Researcher: This site asks a binder to cover exposed leucines while accommodating the charged side chains beside them. It spans helices and loops of a DUF1844 domain-containing protein from Myxococcota.

The target sequence is: MAEQSVALGPVDFSTHVLSLASTALIAIGKMPAPDGEPHPVDLETGRHLIDVLGMLEVKTKGNLDEAESKLLGSLIYDLRVAFVDAQKTHGAT

The starting minibinder, 90 residues long, is: SAREALYRRHAKNVVSLAKGIASDPGSPWSKQTLLNVAEHAIELMKDDLKILKELLEEVKKVKEKYGENPLVNKLIKVVEKAIEEAEEAQ

Co-folded model of the target and the binder:
Amino acid sequence: MAEQSVALGPVDFSTHVLSLASTALIAIGKMPAPDGEPHPVDLETGRHLIDVLGMLEVKTKGNLDEAESKLLGSLIYDLRVAFVDAQKTHGAT
Amino acid sequence: SAREALYRRHAKNVVSLAKGIASDPGSPWSKQTLLNVAEHAIELMKDDLKILKELLEEVKKVKEKYGENPLVNKLIKVVEKAIEEAEEAQ
């Protein structure tokens, strides 16, 4: 099962959730976009993306391998910490 | 190849994370988050020695441009360790 996912490599769950996490970090002003395009801080979009990851955790429960489950849980936790910090920096509103 | 393109996207993400660590004056917890995400991205491409070596060069350029930062130095060590492990696996 996992071998077929690894053989295709380019699109898998871990890659997808990392992409969402990076997009959330860009949205909350924690990193520049890799392609150099400007991204104004948008905490609402960042919060939404973090919530999407939380929804994915619920919907995928029991269907992830150990590595995928640990990655997703770790990303959600870390992003929530980063979001609170971003609120303090950017989020007077 | 599709695999190579994906790994290069991961590498670009790590460079952007390094820039976030080096340039963002935010809290240490926020910077630790960026480091954690970068470590996950490195894990996904750790079987490609060529891309890891290219990544190391790019992260070192971030250090040179933005100056000394303990978390950027730690990221460099993570990439160096991944390179060592990839070399031992050959």

Modeller: All structures and binding effects discussed here come from computation, not measurement. Each variant makes changes to the binder that is the running best and is compared with it.

Researcher: In binder helix 2, A41 only grazes target L18. What does A41Y do?

Modeller: Predicted affinity increases greatly, and this becomes the running best. Y41 lies against target L18 and hydrogen-bonds to its backbone and to target S22, although binder H40 loses its hydrogen bond to target S74. Tyrosine probably fills space that alanine leaves empty while anchoring its hydroxyl.

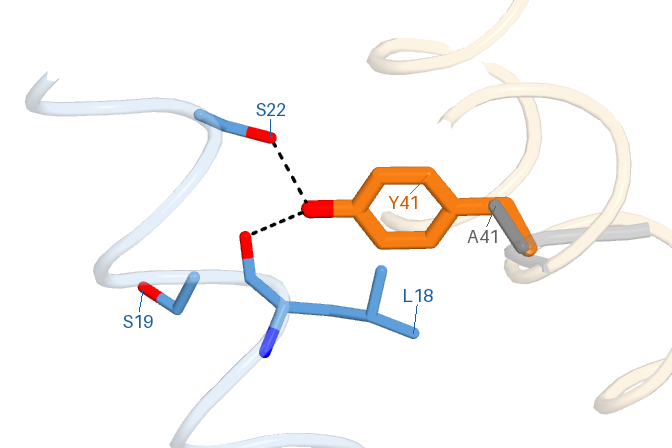
A41Y beside target L18, S19 and S22, with the old side chain gray, the new one orange and target residues blue. Dashes in these pictures mark polar contacts in a single prediction; the text counts only contacts that most of the models share.

Researcher: Binder N36, in the same helix, touches and hydrogen-bonds to target D78. What about N36R?

Modeller: Predicted affinity is about the same, so N36 stays. Arginine forms a salt bridge with target D78, apparently exchanging one polar interaction for another of similar worth.

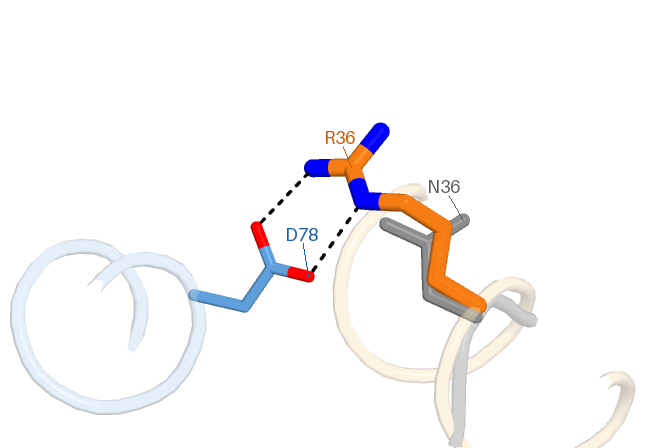
N36R beside target D78.

Researcher: Also in helix 2, T33 hydrogen-bonds to the backbone of target D78 and touches that residue and target A82, while binder H40 rests on target L18 and L71. How do T33V and H40F fare together?

Modeller: The pair badly underperforms in silico. V33 contacts target D78 and L79, F40 adds target L75, and binder S30 gains a hydrogen bond to target D85. These contacts don't explain the loss, and this variant cannot separate the changes.

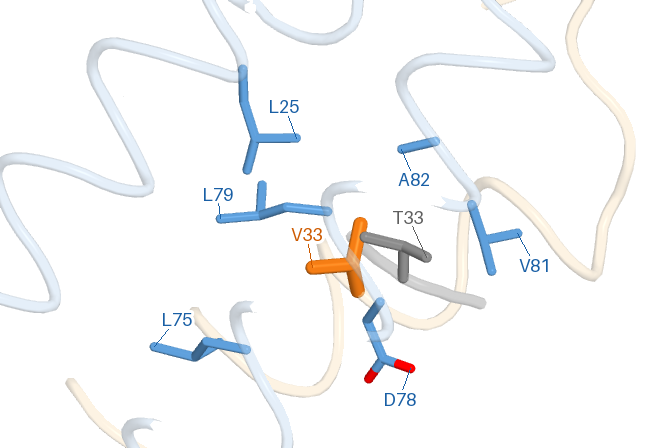
T33V among target residues including D78, L79, V81 and A82.

Researcher: In binder helix 1, L6 brushes target T15. And L6I?

Modeller: It is predicted to be harmless, with no gain, so L6 remains. Isoleucine makes equally faint contact, suggesting a peripheral position.

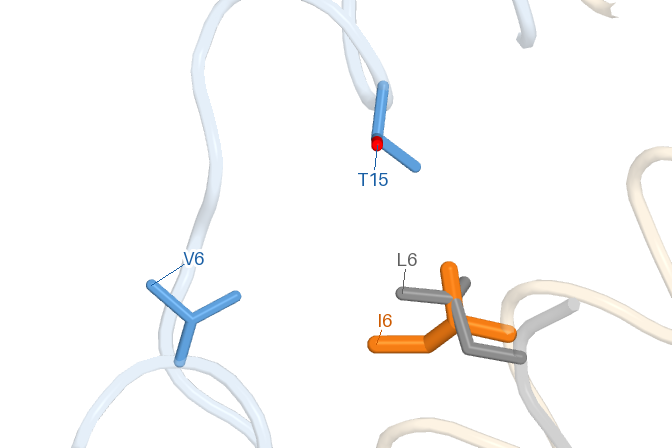
L6I near target V6 and T15.

Researcher: Binder S30, early in helix 2, hydrogen-bonds to target K30 and lies against target D85. What follows from S30D?

Modeller: It is predicted to impair binding. D30 forms a salt bridge with target K30 but brings negative charge close to target D85, and binder T33 loses its backbone hydrogen bond and its contact with target A82. Repulsion may outweigh the new attraction.

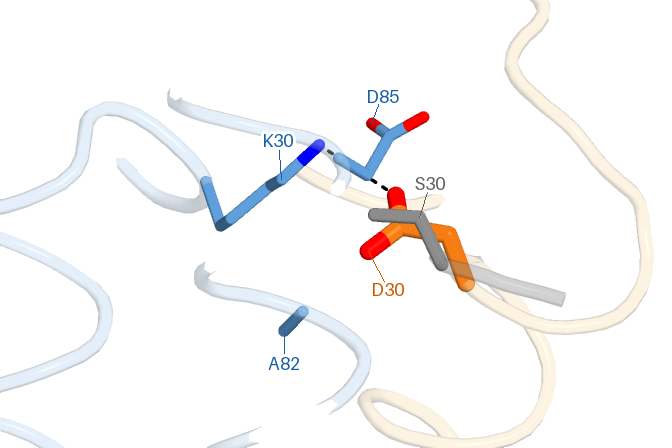
S30D with target K30, A82 and D85.

Researcher: Binder V14, in helix 1, has no consistent target contact. Does V14I matter?

Modeller: Predicted affinity decreases sharply. I14 also lacks steady contact, yet binder W29 now meets target K30 and A82, while binder T33 loses its hydrogen bond and its hold on target A82. The extra bulk may disturb the binder's own packing and shift the interface.

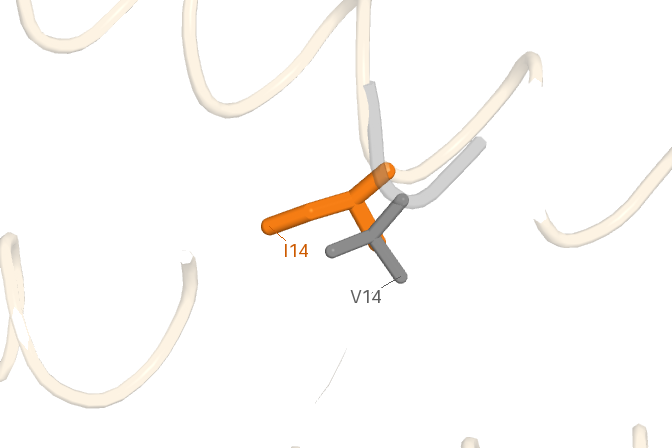
V14I, with no target residue close enough to draw.

Researcher: Binder loop residue D24 forms a salt bridge with target K30 but sits near negatively charged target D85. In helix 2, binder L34 covers target L25 and K30. What about D24M with L34A?

Modeller: The combination is strongly disfavored by the calculation. M24 reaches target G29, M31 and P32, but A34 scarcely meets leucine's former partners, and binder S16 and K19 lose contacts with that target loop. Lost leucine packing is a plausible cause, though neither change is isolated.

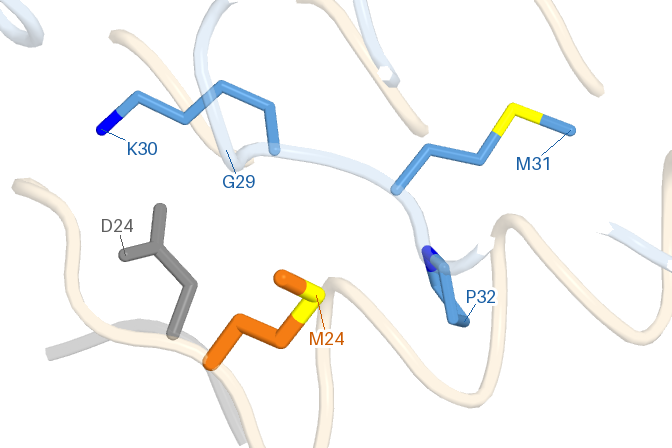
D24M beside target G29, K30, M31 and P32.

Researcher: Take T33V alone, where threonine contacts target D78 and A82 and hydrogen-bonds to the backbone. What happens?

Modeller: It is predicted to improve binding and joins A41Y in the running best. V33 nestles against target D78, V81 and A82, so nonpolar packing seems worth more here than the hydroxyl. That points to H40F, alone or in combination, as the trouble in the earlier pair.

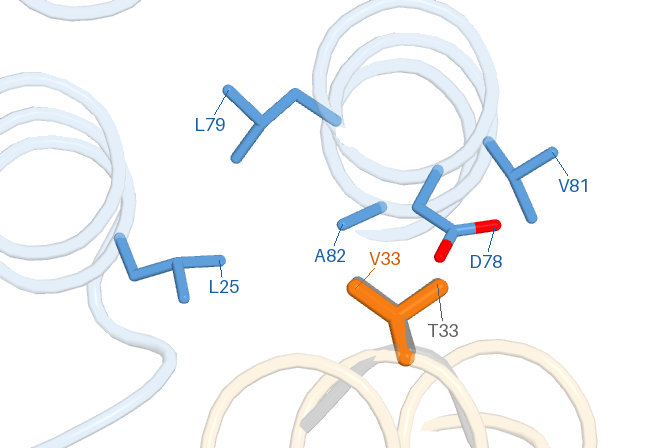
T33V with target L25, D78, L79, V81 and A82.

Researcher: Binder G20, in helix 1, lightly contacts target K30, M31 and P32. How does G20N do?

Modeller: It is predicted to be very harmful. No reliable bound arrangement emerges, so there are no new contacts to describe. The target loop may pass too close to admit a side chain.

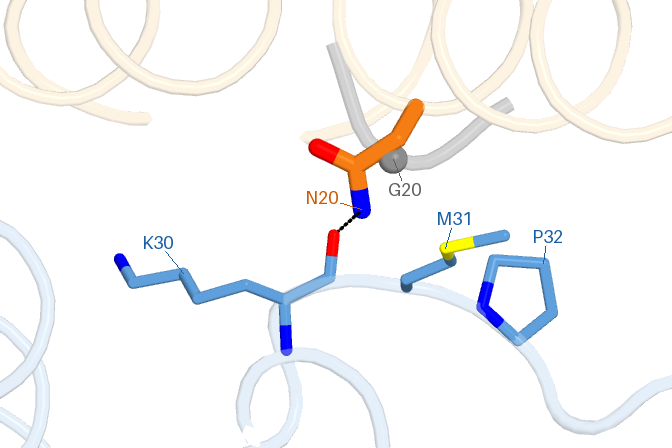
G20N near target K30, M31 and P32.

Researcher: Binder H40 touches target L18 and L71, while the binder's own L71, in helix 4, has no steady target contact. What about H40Y with L71Y?

Modeller: Predicted affinity decreases greatly. Y40 adds contact with target L75, as phenylalanine does, and binder Y71 finds no steady partner. Both larger rings at position 40 occur in poor variants, hinting at limited room, but Y71 could also disrupt the binder's fold.

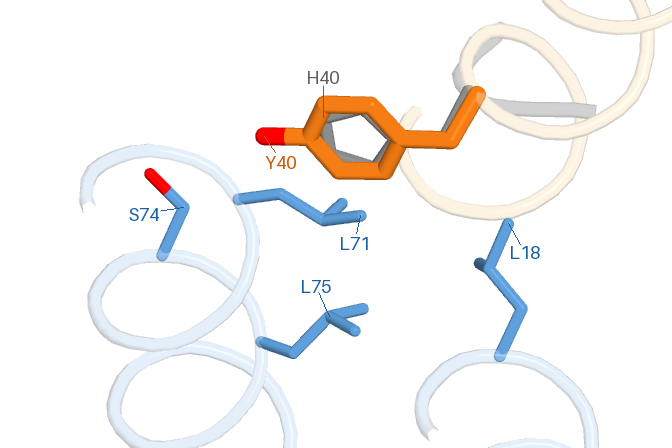
H40Y beside target L18, L71, S74 and L75.

Researcher: Back at binder D24, paired with target K30 and near target D85, what does D24Q do?

Modeller: The calculation has no clear preference, and the running best stands. Q24 leans on target K30, binder P25 reaches target T89, and binder S30 switches its hydrogen bond from target K30 to D85. Binder S16 loses its bond to target P32. The salt bridge seems dispensable, perhaps because removing the charge also relieves repulsion.

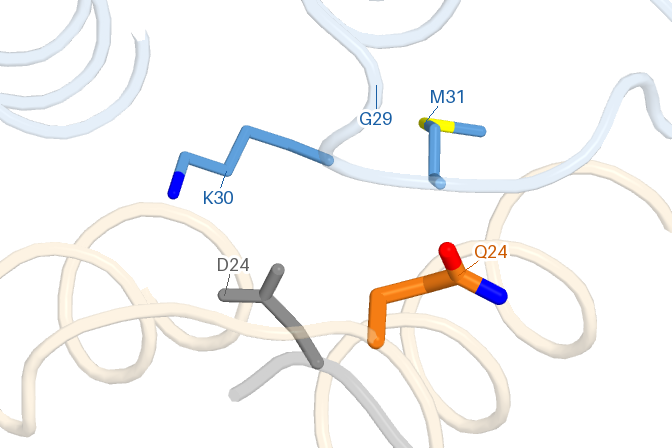
D24Q with target G29, K30 and M31.

Researcher: In binder helix 1, K12 grazes target P34 and L17 rests against target M31. How do K12Q and L17V fare?

Modeller: Together they are predicted to impair binding severely. Q12 remains marginal, V17 still meets target M31, and binder L34 now touches it too. Shorter valine may fit less snugly, but the contacts offer no clear explanation.

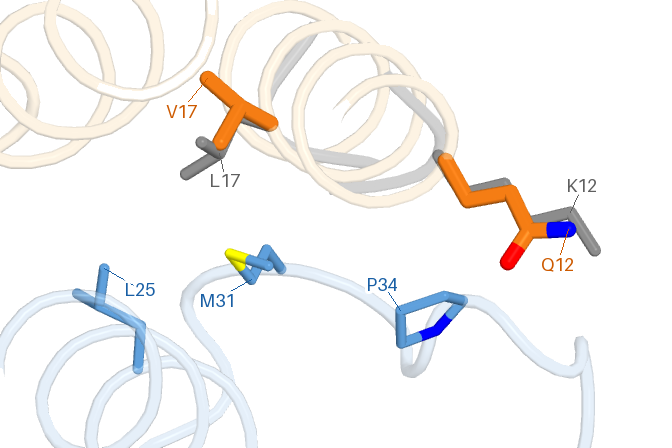
L17V and K12Q with target L25, M31 and P34.

Researcher: Suppose K12Q, near target P34, comes instead with A2T, where the helix 1 alanine brushes target L8?

Modeller: Predicted affinity is essentially unchanged, and neither change is kept. T2 has no steady contact, and Q12 still skims target P34. This tolerance makes L17V the likelier cause of the preceding loss.

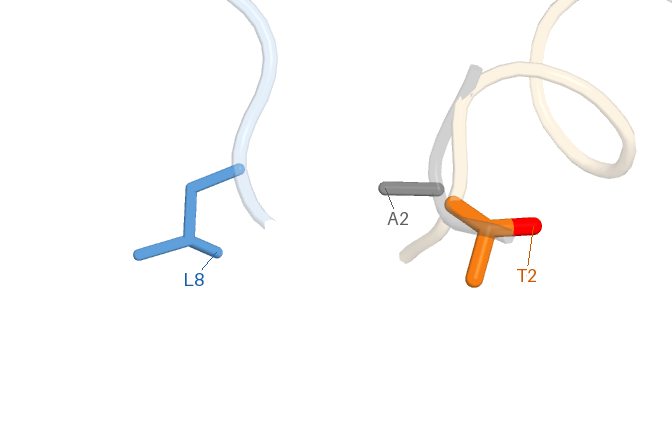
A2T near target L8.

Researcher: Binder loop residue S27 hydrogen-bonds to target D85 through both backbone and side chain. What about S27H with K12V, at that faint contact with target P34?

Modeller: This variant underperforms in silico. H27 keeps only the backbone bond. V12 settles against target P34 and binder W29 reaches target V81, but binder S16 loses its contacts with target P32 and P34. Either the missing serine hydroxyl or the disturbed loop contacts could be responsible.

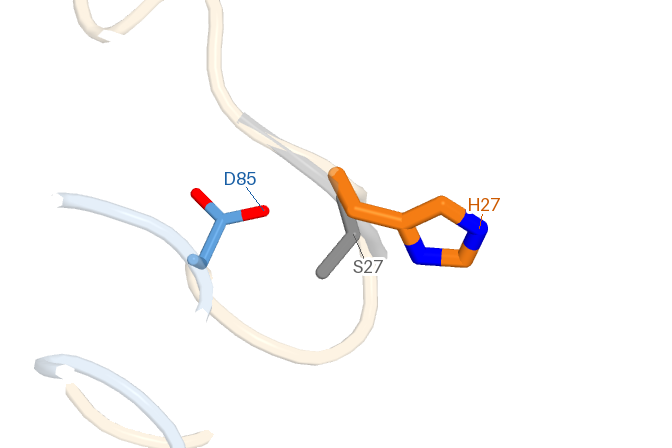
S27H beside target D85.

Researcher: Binder loop residue G26 skims target K30 and D85, much as K12 does target P34. What comes of K12M with G26I?

Modeller: The pair is heavily disfavored by the calculation, with no dependable placement on the target. The loop may need glycine's small size or backbone freedom, though K12M cannot be cleared.

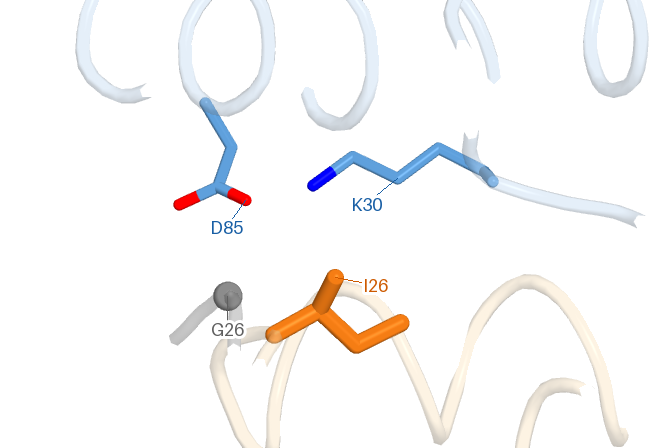
G26I near target K30 and D85.

Researcher: Binder L34 lies against target L25 and K30. What does L34K do?

Modeller: Predicted affinity decreases steeply, and the bound geometry is uncertain. Lysine would put positive charge against a nonpolar leucine and near another lysine, probably a poor match for both.

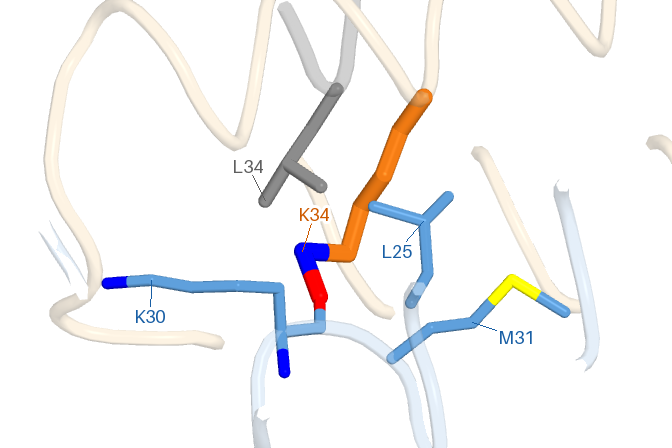
L34K with target L25, K30 and M31.

Researcher: Binder D24 has its salt bridge to target K30, and W29, in helix 2, only just reaches target V81. How about D24L with W29A?

Modeller: The pair outperforms the running best in silico, and both changes carry forward. L24 lies against target K30 and M31, while A29 stays marginal. Binder P25 gains a backbone hydrogen bond to target K30 and contact with target T89, and binder S30 closes against target K30, though binder S16 loses packing with target P32. Leucine may suit the nonpolar parts of that loop, or removing tryptophan may let the binder settle, so neither earns sole credit.

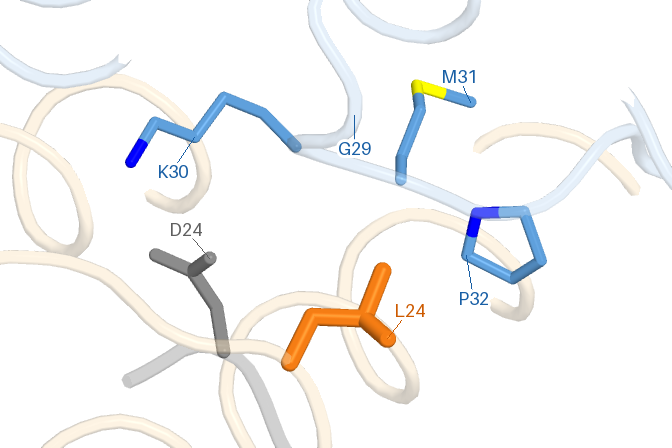
D24L beside target G29, K30, M31 and P32.

Researcher: Binder S30 now touches and hydrogen-bonds to target K30 and D85, and binder N36 hydrogen-bonds to target D78. What about S30Y with N36Y?

Modeller: These changes are predicted to be very harmful and yield no trustworthy complex. A ring may not fit the tight polar space around S30, although N36Y could contribute.

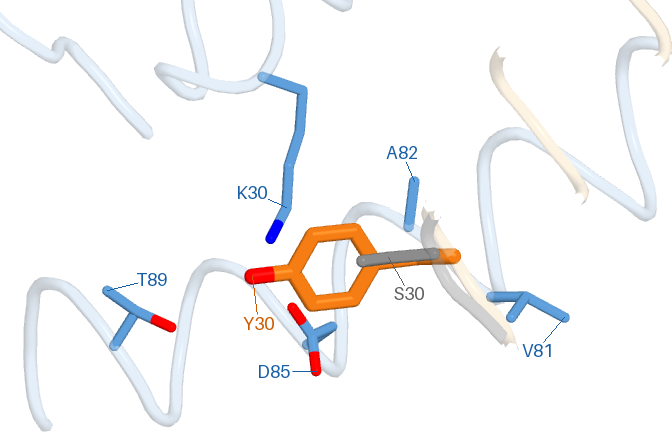
S30Y laid onto the earlier design's pose, with target K30, V81, A82, D85 and T89.

Researcher: Which design ranks highest overall?

Modeller: The one carrying D24L, W29A, T33V and A41Y. It far outperforms the start in silico, and its interface is predicted with confidence.

Its sequence is: SAREALYRRHAKNVVSLAKGIASLPGSPASKQVLLNVAEHYIELMKDDLKILKELLEEVKKVKEKYGENPLVNKLIKVVEKAIEEAEEAQ

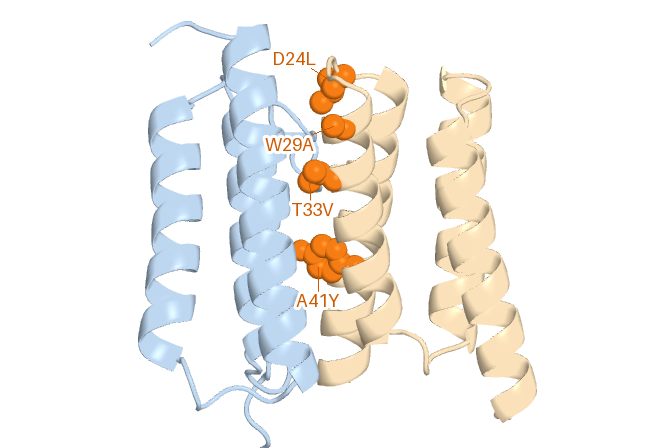
The whole final complex, with the target pale blue, the binder pale orange and side chains that differ from the start as orange spheres.

Researcher: What does this target want from a binder?

Modeller: The predictions favor a helix 2 with tyrosine at 41 against target L18 and S22, valine at 33 against target V81 and A82, and leucine at 34 over target L25. They favor retaining small polar serines at binder positions 27 and 30 near target D85, while position 36 accepts asparagine or arginine opposite target D78. Along the target loop, they favor glycine at binder position 20 and leucine at 24, the latter together with alanine at 29. Paired changes suggest, less firmly, keeping binder L17, G26 and H40.

They disfavor negative charge at binder position 30, positive charge at 34, and extra bulk at 20 or even at 14, away from the interface. Modest changes at peripheral positions 2, 6 and 12 appear tolerated, and an added salt bridge or contact does not by itself ensure better predicted binding.